Researcher: What is the starting design, and how does it sit on centromere protein V from Thoracicalcarea?

Target: MRLRIVLRLDAEGKRKHKGGCDCGQVRYEVIAPTQVTAIECSCESCSKRQARYFPVPADQFRLVQGHGHLSTFGAGTARHSFCSTCGVQSFFIPAGGDNDVVGVMPHCLDPGTMKKVKTERRDASKSPPPSRAR

Starting antibody Fv: VH: QVQLKQSGPGLVQPSQSLSITCTVSGFSLTSYRVHWVRQSPGKGLEWLGVIRVSGSTSYNTPFTSRLSINKDNSKSQVFFKMNSLQSNDTAIYYCARAPPGVFWSLDYWGQGTLVTVSA VL: DILLTQSPVILSVSPGERVSFSCRASQSVEESLHWYQQRTNGSPRLLIKYASILESGIPSRFSGSGSGTDFTLSINSVESEDIADYYCQQHDFSSSTFGAGTKLELK

The predicted pose of the binder on its target:
């Protein structure tokens, strides 16, 4: 990464984070702040997955390995992806028709780059968060 | 039926501007990104930029000062404008759709617009 | 920018033969490599995404393999309709580059 790019990311409070599934077959990179607010939805579907995620613009998320190792499940307009070997959902596409956003599970990030994760609980019976990814 | 239809061929004088309209059908600009790519004998296929669902844009570095992409979701149209054309900008210009989520693959392309910059 | 080098420049084959196209990246692109076909006077057509995933509607005689820096597109039995130029494409977070292409022709 060129020095100018590194200095710009530092000035914006951003880093490249790495993450993935448990078995290592699904790997990704994401450009995001080092402090994020994760969404925890209380709906039955999200509760069954213990879903807690933060949204990122899709072009700041890069699946680097494991495209052929994902099992998928549609729930409404959301698209869920799971490692076909270990079952871990390390990211997904949130509902709402905005396809420029990827939901990233902060607990699936490698340690060392994310400094703080705040959790904002949301009731699924209310309007979803703004779907626009900046 | 997914389709991207581009405005017709253009003859452009040096240092003038190029404008191309890409009209889409069979999908919504509120759900899919649209990229622009050109093809020339000298440089082959060259990625120019993208307009996101949100309307934000990113441009390939050599074009940042002279390229502008806009859209009108209600008209299903994407507008490509490039300023200060020179003879080496002669190429076929394409709009192309990227699937949602984590994909950067370009699954449907327009028919192309041949742009000739006169000497 | 990441350079993609396609080889050979031209492949000459007889119908029914197996053919392979090479794309080599100047640095690792992991699985972020796609293959396109372009027939004479046509637009590019997506064949293979993420190195090995066949796009819907593409004949099963097409396949892709590789990861990192070395990638291969294969046609296991060439048909006359496969005569075209073939391009690889890589992308990262906000940019993309294409190879110079390989032309497939009949002997």
């Amino acid at each position: 990464m060129r020095l100018r790019i590194v200095l710009r990311l530092d000035a914006e409070g951003k880093r490249k984070h790495k993450g993935g599934c448990d078995c290592g077959q699904v790997r990704y990179e994401v450009i995001a702040p080092t402090q994020v607010t994760a969404i925890e939805c209380s709906c039955e579907s999200c509760s069954k997955r213990q879903a807690r995620y933060f949204p990122v613009p899709a072009d700041q998320f890069r699946l680097v390995q494991g495209h052929g190792h994902l099992s998928t499940f549609g729930a409404g307009t959301a698209r869920h992806s799971f490692c076909s070997t270990c079952g871990v959902q390390s990211f997904f596409i949130p509902a709402g028709g905005d396809n420029d956003v990827v939901g990233v599970m902060p607990h699936c990030l490698d340690p060392g780059t994310m400094k703080k994760v705040k959790t904002e609980r949301r009731d699924a019976s209310k309007s979803p968060p703004p779907s626009r990814a900046r | 039926q997914v389709q991207l239809k581009q405005s017709g061929p253009g003859l452009v004088q040096p240092s003038q501007s190029l404008s191309i309209t890409c009209t889409v059908s069979g999908f919504s600009l509120t759900s899919y990104r649209v990229h622009w790519v050109r093809q020339s004998p000298g440089k082959g296929l060259e990625w120019l930029g993208v307009i996101r669902v949100s309307g934000s844009t990113s441009y390939n570095t050599p074009f940042t000062s002279r390229l502008s992409i806009n859209k009108d979701n209600s008209k299903s149209q994407v507008f490509f404008k490039m300023n200060s054309l020179q003879s080496n900008d002669t190429a076929i210009y394409y709009c192309a759709r990227a699937p949602p989520g984590v994909f950067w693959s370009l699954d449907y392309w327009g028919q192309g617009t041949l742009v000739t910059v006169s000497a | 920018d990441i350079l993609l080098t396609q080889s050979p420049v031209i492949l000459s084959v007889s119908p029914g033969e197996r053919v392979s196209f090479s794309c080599r990246a100047s640095q690792s692109v992991e699985e972020s490599l796609h293959w396109y076909q372009q027939r004479t006077n046509g637009s590019p057509r997506l064949l293979i995404k993420y190195a090995s995933i066949l796009e819907s509607g593409i004949p099963s005689r097409f396949s892709g393999s590789g990861s990192g820096t070395d990638f291969t597109l294969s046609i296991n039995s060439v048909e006359s309709e496969d005569i075209a130029d073939y391009y690889c494409q890589q992308h990262d977070f906000s940019s993309s580059t294409f190879g110079a292409g390989t032309k497939l022709e009949l002997k």

Modeller: All structures and binding effects here are computed, not measured. H: and L: mark the antibody's heavy and light chains, each numbered sequentially; unprefixed residues are the target's.

H:Arg33 and H:Arg52 form salt bridges with Asp100 and Asp59, respectively. L:Glu31 pairs backbone to backbone with Val64, L:Tyr50 rests against His67, and L:Phe93 lies across Glu29, Ile31, Gln60, Phe61 and Arg62. Each candidate is compared with the parent sequence, the best design so far.

Researcher: What's the predicted effect of H:Arg52Ile/H:Ser56Leu/L:Asp92Phe on binding?

Modeller: Negative, strongly so. No reliable pose emerges. Losing the H:Arg52 salt bridge to Asp59 is a plausible cause, since the other two positions hardly engage the target, but no mutation is isolated.

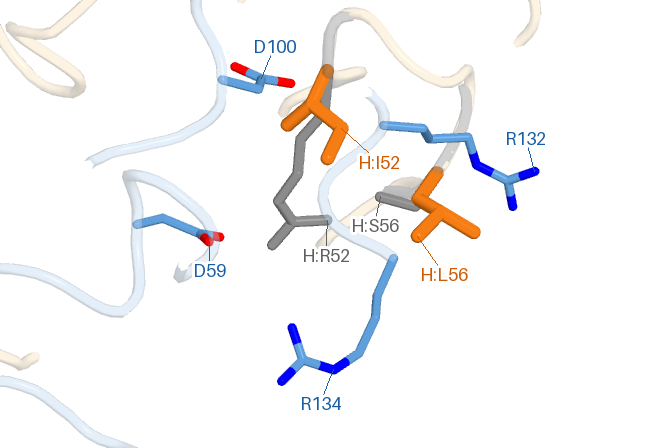
H:Arg52Ile/H:Ser56Leu overlaid on the parent pose near Asp59 and Asp100, with old side chains gray, new ones orange and target residues blue. Throughout, dashed lines are the polar contacts of just the one model drawn; a bond that most other predictions lack is treated as absent in the text.

Researcher: Is L:Glu30Gln/L:Phe93Lys modelled as a stronger or weaker binder?

Modeller: Much weaker, with no dependable pose. Glutamine resembles the glutamate that touches Val64, so I suspect the more drastic change, from a broadly packed ring to a flexible, charged lysine.

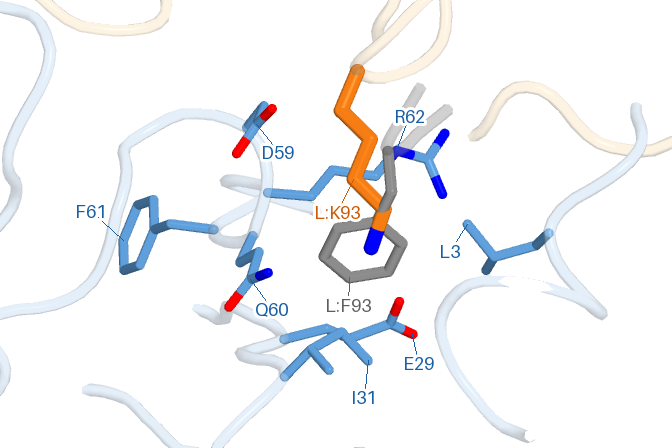
L:Phe93Lys beside Glu29, Ile31, Phe61 and Arg62.

Researcher: Is predicted binding preserved, improved or reduced following L:Tyr50His?

Modeller: Greatly reduced. Tyrosine packs against His67, and the smaller, more polar histidine may cover it poorly, though the candidate's pose is too uncertain to tell.

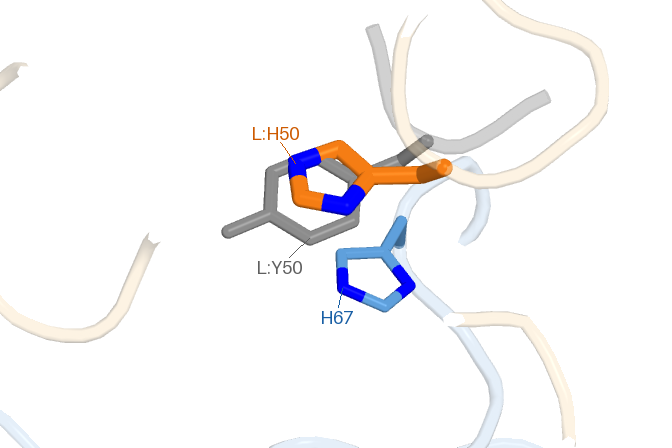
L:Tyr50His beside His67.

Researcher: Should we expect tighter or looser binding after L:Ser32Ile?

Modeller: Tighter, and this becomes the parent sequence. Serine only grazes Arg62 and Leu63, whereas branched, nonpolar isoleucine packs against Arg62 and Val64. H:Phe103 also meets His67. That packing apparently outweighs losing the H:Arg33 salt bridge and two light-chain hydrogen bonds.

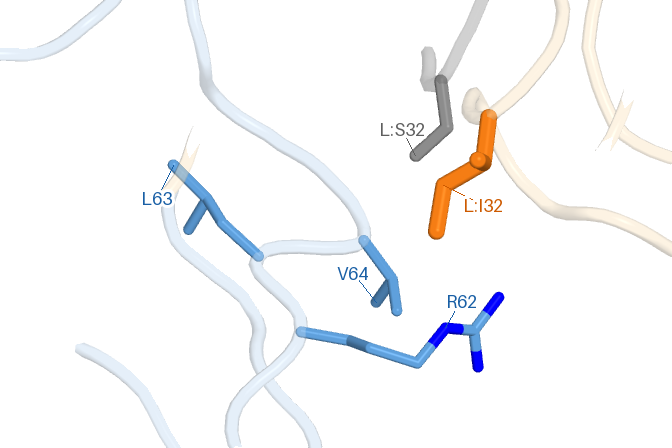
L:Ser32Ile with Arg62, Leu63 and Val64.

Researcher: What's the computed effect of H:Thr30His/L:Tyr50Glu?

Modeller: Strongly negative. H:His30 brushes Asp98 as threonine does, and L:Glu50 still meets His67, so the contacts don't explain it. Together with L:Tyr50His, it suggests that strongly polar side chains suit this light-chain position poorly.

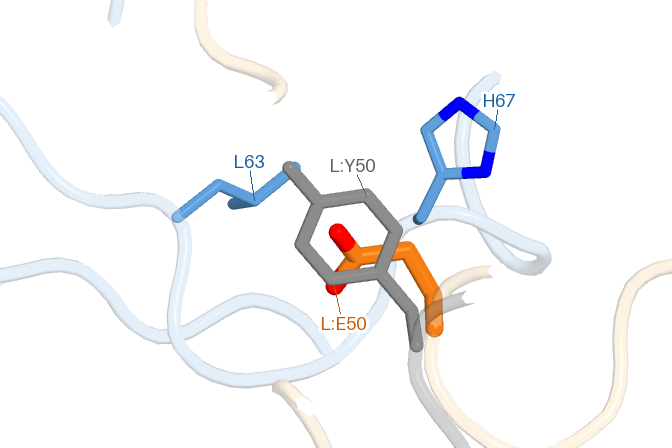
L:Tyr50Glu near Leu63 and His67.

Researcher: Does H:Ser31Arg make a stronger or weaker predicted binder?

Modeller: Neither, so serine stays. A marginal contact with Asn99 in the current parent becomes a backbone hydrogen bond, which doesn't require arginine's side chain.

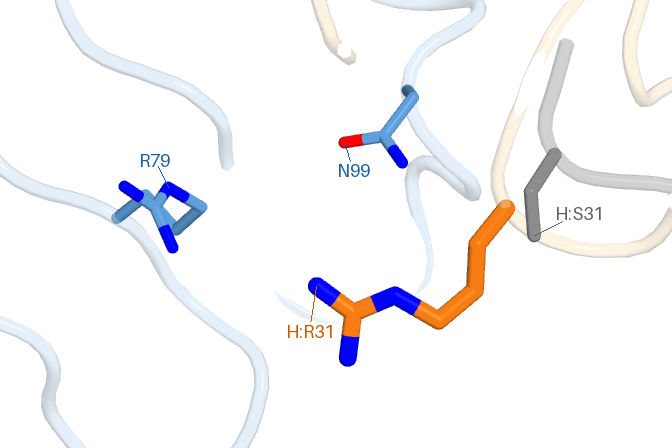
H:Ser31Arg near Arg79 and Asn99.

Researcher: Does H:Gly101Leu/H:Phe103Leu preserve, improve or reduce modelled binding?

Modeller: It improves it, and both mutations carry forward. H:Leu101 reaches Phe91 and Ile93, where glycine has no side chain to offer. H:Leu103 contacts Ala58, whereas phenylalanine meets His67. H:Arg33 gains salt bridges to Asp59 and Asp100, while H:Val102 leaves Phe61. Added hydrophobic packing probably helps, but neither leucine can take sole credit.

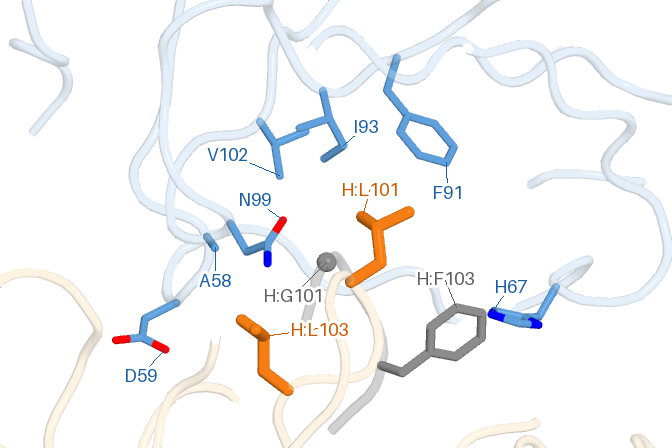
H:Gly101Leu/H:Phe103Leu among Ala58, His67, Phe91 and Ile93.

Researcher: Tighter or looser in the predictions after H:Val53Ser/L:Glu30Gly/L:Tyr50Met?

Modeller: Tighter, and all three join the parent sequence. H:Ser53 keeps valine's backbone bond to Asp100 and trades packing for hydrogen bonds to Asp100 and the Asp98 backbone, fitting chemistry for an acidic loop. L:Gly30 gives up most contact with Val64 but removes a negative charge near Glu29. Nonpolar L:Met50 maintains the His67 packing. Any of these could contribute.

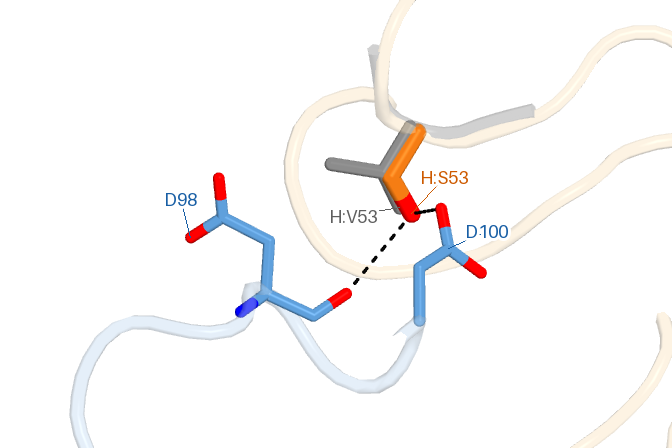
H:Val53Ser beside Asp98 and Asp100.

Researcher: What effect is expected from H:Arg52Tyr/H:Pro100Ser/L:Ile53Ala?

Modeller: A negative one. H:Tyr52 lies against Asp59 and Asp100 but cannot form arginine's salt bridge, and H:Arg33 loses its bridges too. H:Ser100 surrenders proline's packing with Arg79 and Asn99, while L:Ala53 loses most of isoleucine's reach to His67 and Gly68. New hydrogen bonds from H:Ser54 to Asp100 apparently don't compensate.

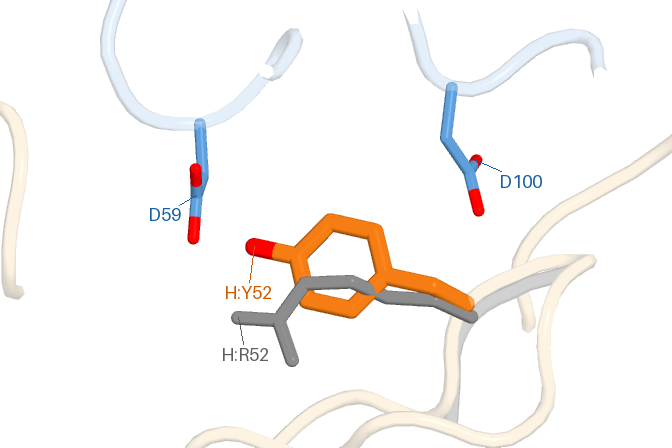
H:Arg52Tyr beside Asp59 and Asp100.

Researcher: Is H:Ser54Lys/L:Ile32Gln/L:Phe93Arg computed to be stronger or weaker than the parent sequence?

Modeller: Far weaker. H:Lys54 gains a salt bridge to Asp98, and L:Gln32 exchanges Val64 packing for a hydrogen bond to the Leu63 backbone. Of phenylalanine's broad footprint, L:Arg93 retains only Ile31. The lost packing probably outweighs the polar gains.

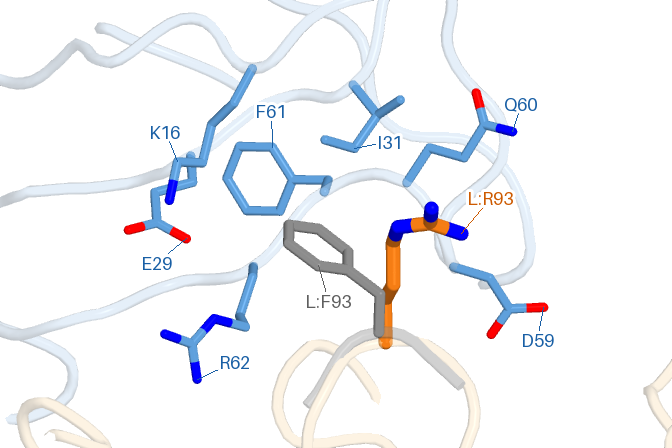
L:Phe93Arg among Lys16, Glu29, Ile31 and Arg62.

Researcher: Is modelled binding preserved, improved or reduced with L:Ser94Tyr?

Modeller: Preserved, and the mutation isn't kept. Serine has no lasting contact, whereas tyrosine reaches Ile5 and Arg8, and L:Gln27 gains a hydrogen bond to Arg2. Why these additions bring no benefit is unclear.

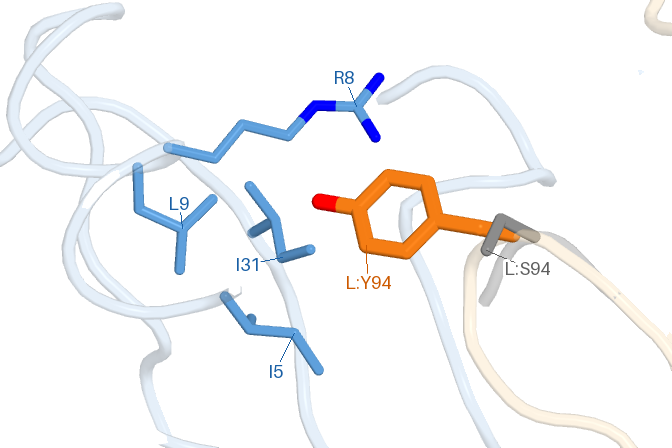
L:Ser94Tyr near Ile5 and Arg8.

Researcher: Tighter or looser predicted binding after L:Gly30Ser?

Modeller: Neither, really, so glycine remains. Serine restores packing with Val64, and L:His91 gains a backbone hydrogen bond to Arg62. Touching Val64 from this position seems to matter little.

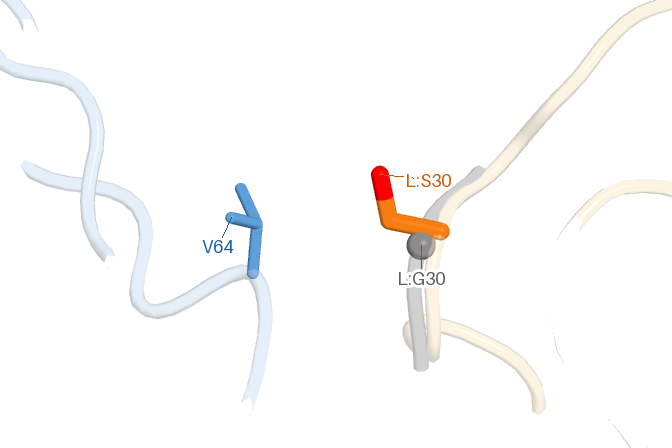
L:Gly30Ser beside Val64.

Researcher: What's the modelled effect of H:Arg33Thr/H:Val102Ile/L:Phe93Thr?

Modeller: Severely negative, and the antibody cannot be placed with confidence. H:Val102 only skims His67, so the likelier causes are removing the charge that pairs with Asp59 and Asp100 and shrinking the light-chain ring to threonine.

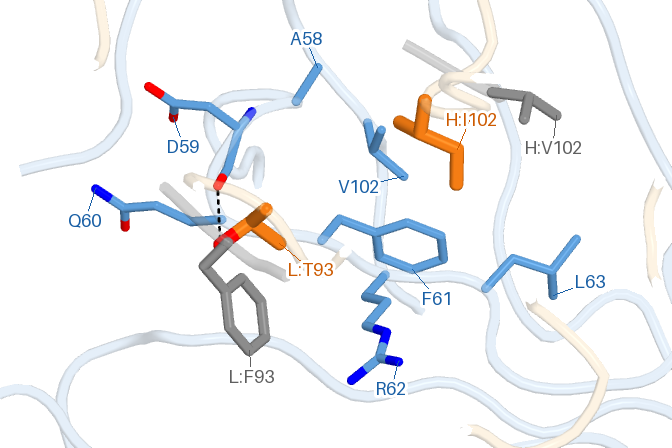
L:Phe93Thr/H:Val102Ile near Gln60, Phe61 and Arg62.

Researcher: Would you expect a stronger or weaker binder from H:Arg52Glu/H:Val102Ile?

Modeller: A much weaker one, without a trustworthy pose. Glutamate replaces Asp59's positive partner with a like charge, so repulsion is plausible. The conservative H:Val102Ile is never tested alone and cannot be excluded.

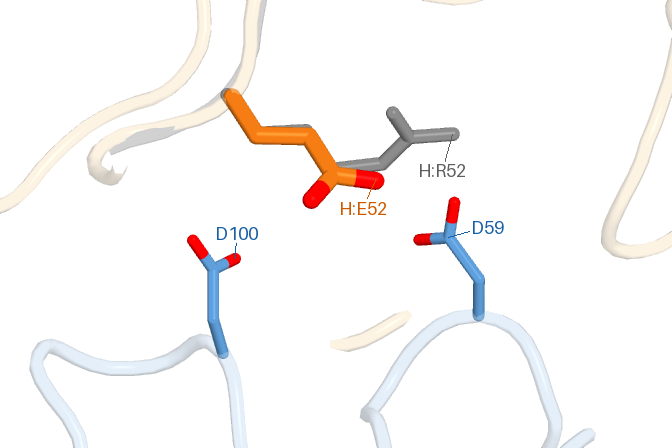
H:Arg52Glu overlaid on the parent pose near Asp59 and Asp100.

Researcher: Is computed binding preserved, improved or reduced following H:Ser31Lys/L:Gly30Asn/L:His91Phe?

Modeller: Sharply reduced. H:Lys31 keeps the backbone bond to Asn99 and adds a salt bridge to Asp98, while L:Asn30 and L:Phe91 turn faint contacts with Val64 and Arg62 into packing. These contacts don't account for the decline.

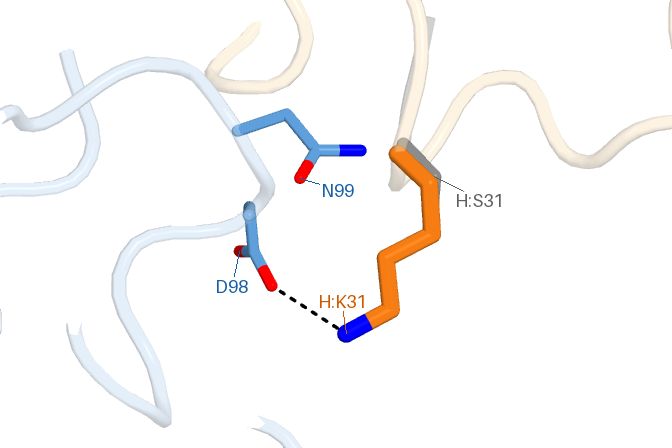
H:Ser31Lys beside Asp98 and Asn99.

Researcher: Which design comes out best overall?

Modeller: The one carrying H:Val53Ser/H:Gly101Leu/H:Phe103Leu/L:Glu30Gly/L:Ser32Ile/L:Tyr50Met. It is predicted to bind far better than the starting design, with a confidently modelled interface.

Its sequence is: VH: QVQLKQSGPGLVQPSQSLSITCTVSGFSLTSYRVHWVRQSPGKGLEWLGVIRSSGSTSYNTPFTSRLSINKDNSKSQVFFKMNSLQSNDTAIYYCARAPPLVLWSLDYWGQGTLVTVSA VL: DILLTQSPVILSVSPGERVSFSCRASQSVGEILHWYQQRTNGSPRLLIKMASILESGIPSRFSGSGSGTDFTLSINSVESEDIADYYCQQHDFSSSTFGAGTKLELK

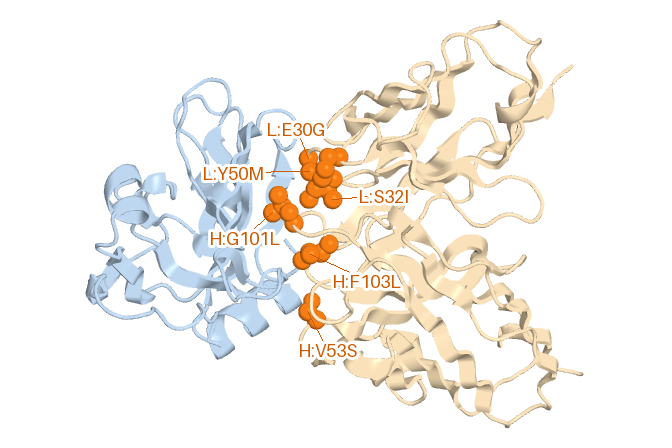
The final complex, with the target pale blue, the antibody pale orange and mutated side chains as orange spheres.

Researcher: So what does this target want from a binder?

Modeller: The predictions favor positive charge and hydrogen bonding at its acidic loops: H:Arg33 and H:Arg52 facing Asp59, with H:Arg33 and the small hydroxyl of H:Ser53 engaging Asp100. Elsewhere they favor nonpolar packing: the L:Phe93 ring over the Ile31 patch, L:Ile32 against Arg62 and Val64, H:Leu101 against Phe61 and Phe91, H:Leu103 at Ala58, and methionine or tyrosine at L:50 against His67. L:Glu31 retains its backbone pairing with Val64.

They argue against histidine or glutamate at L:50 and against replacing either arginine or L:Phe93, although only L:Tyr50His is isolated among these. Extra contacts alone do not guarantee better predicted binding.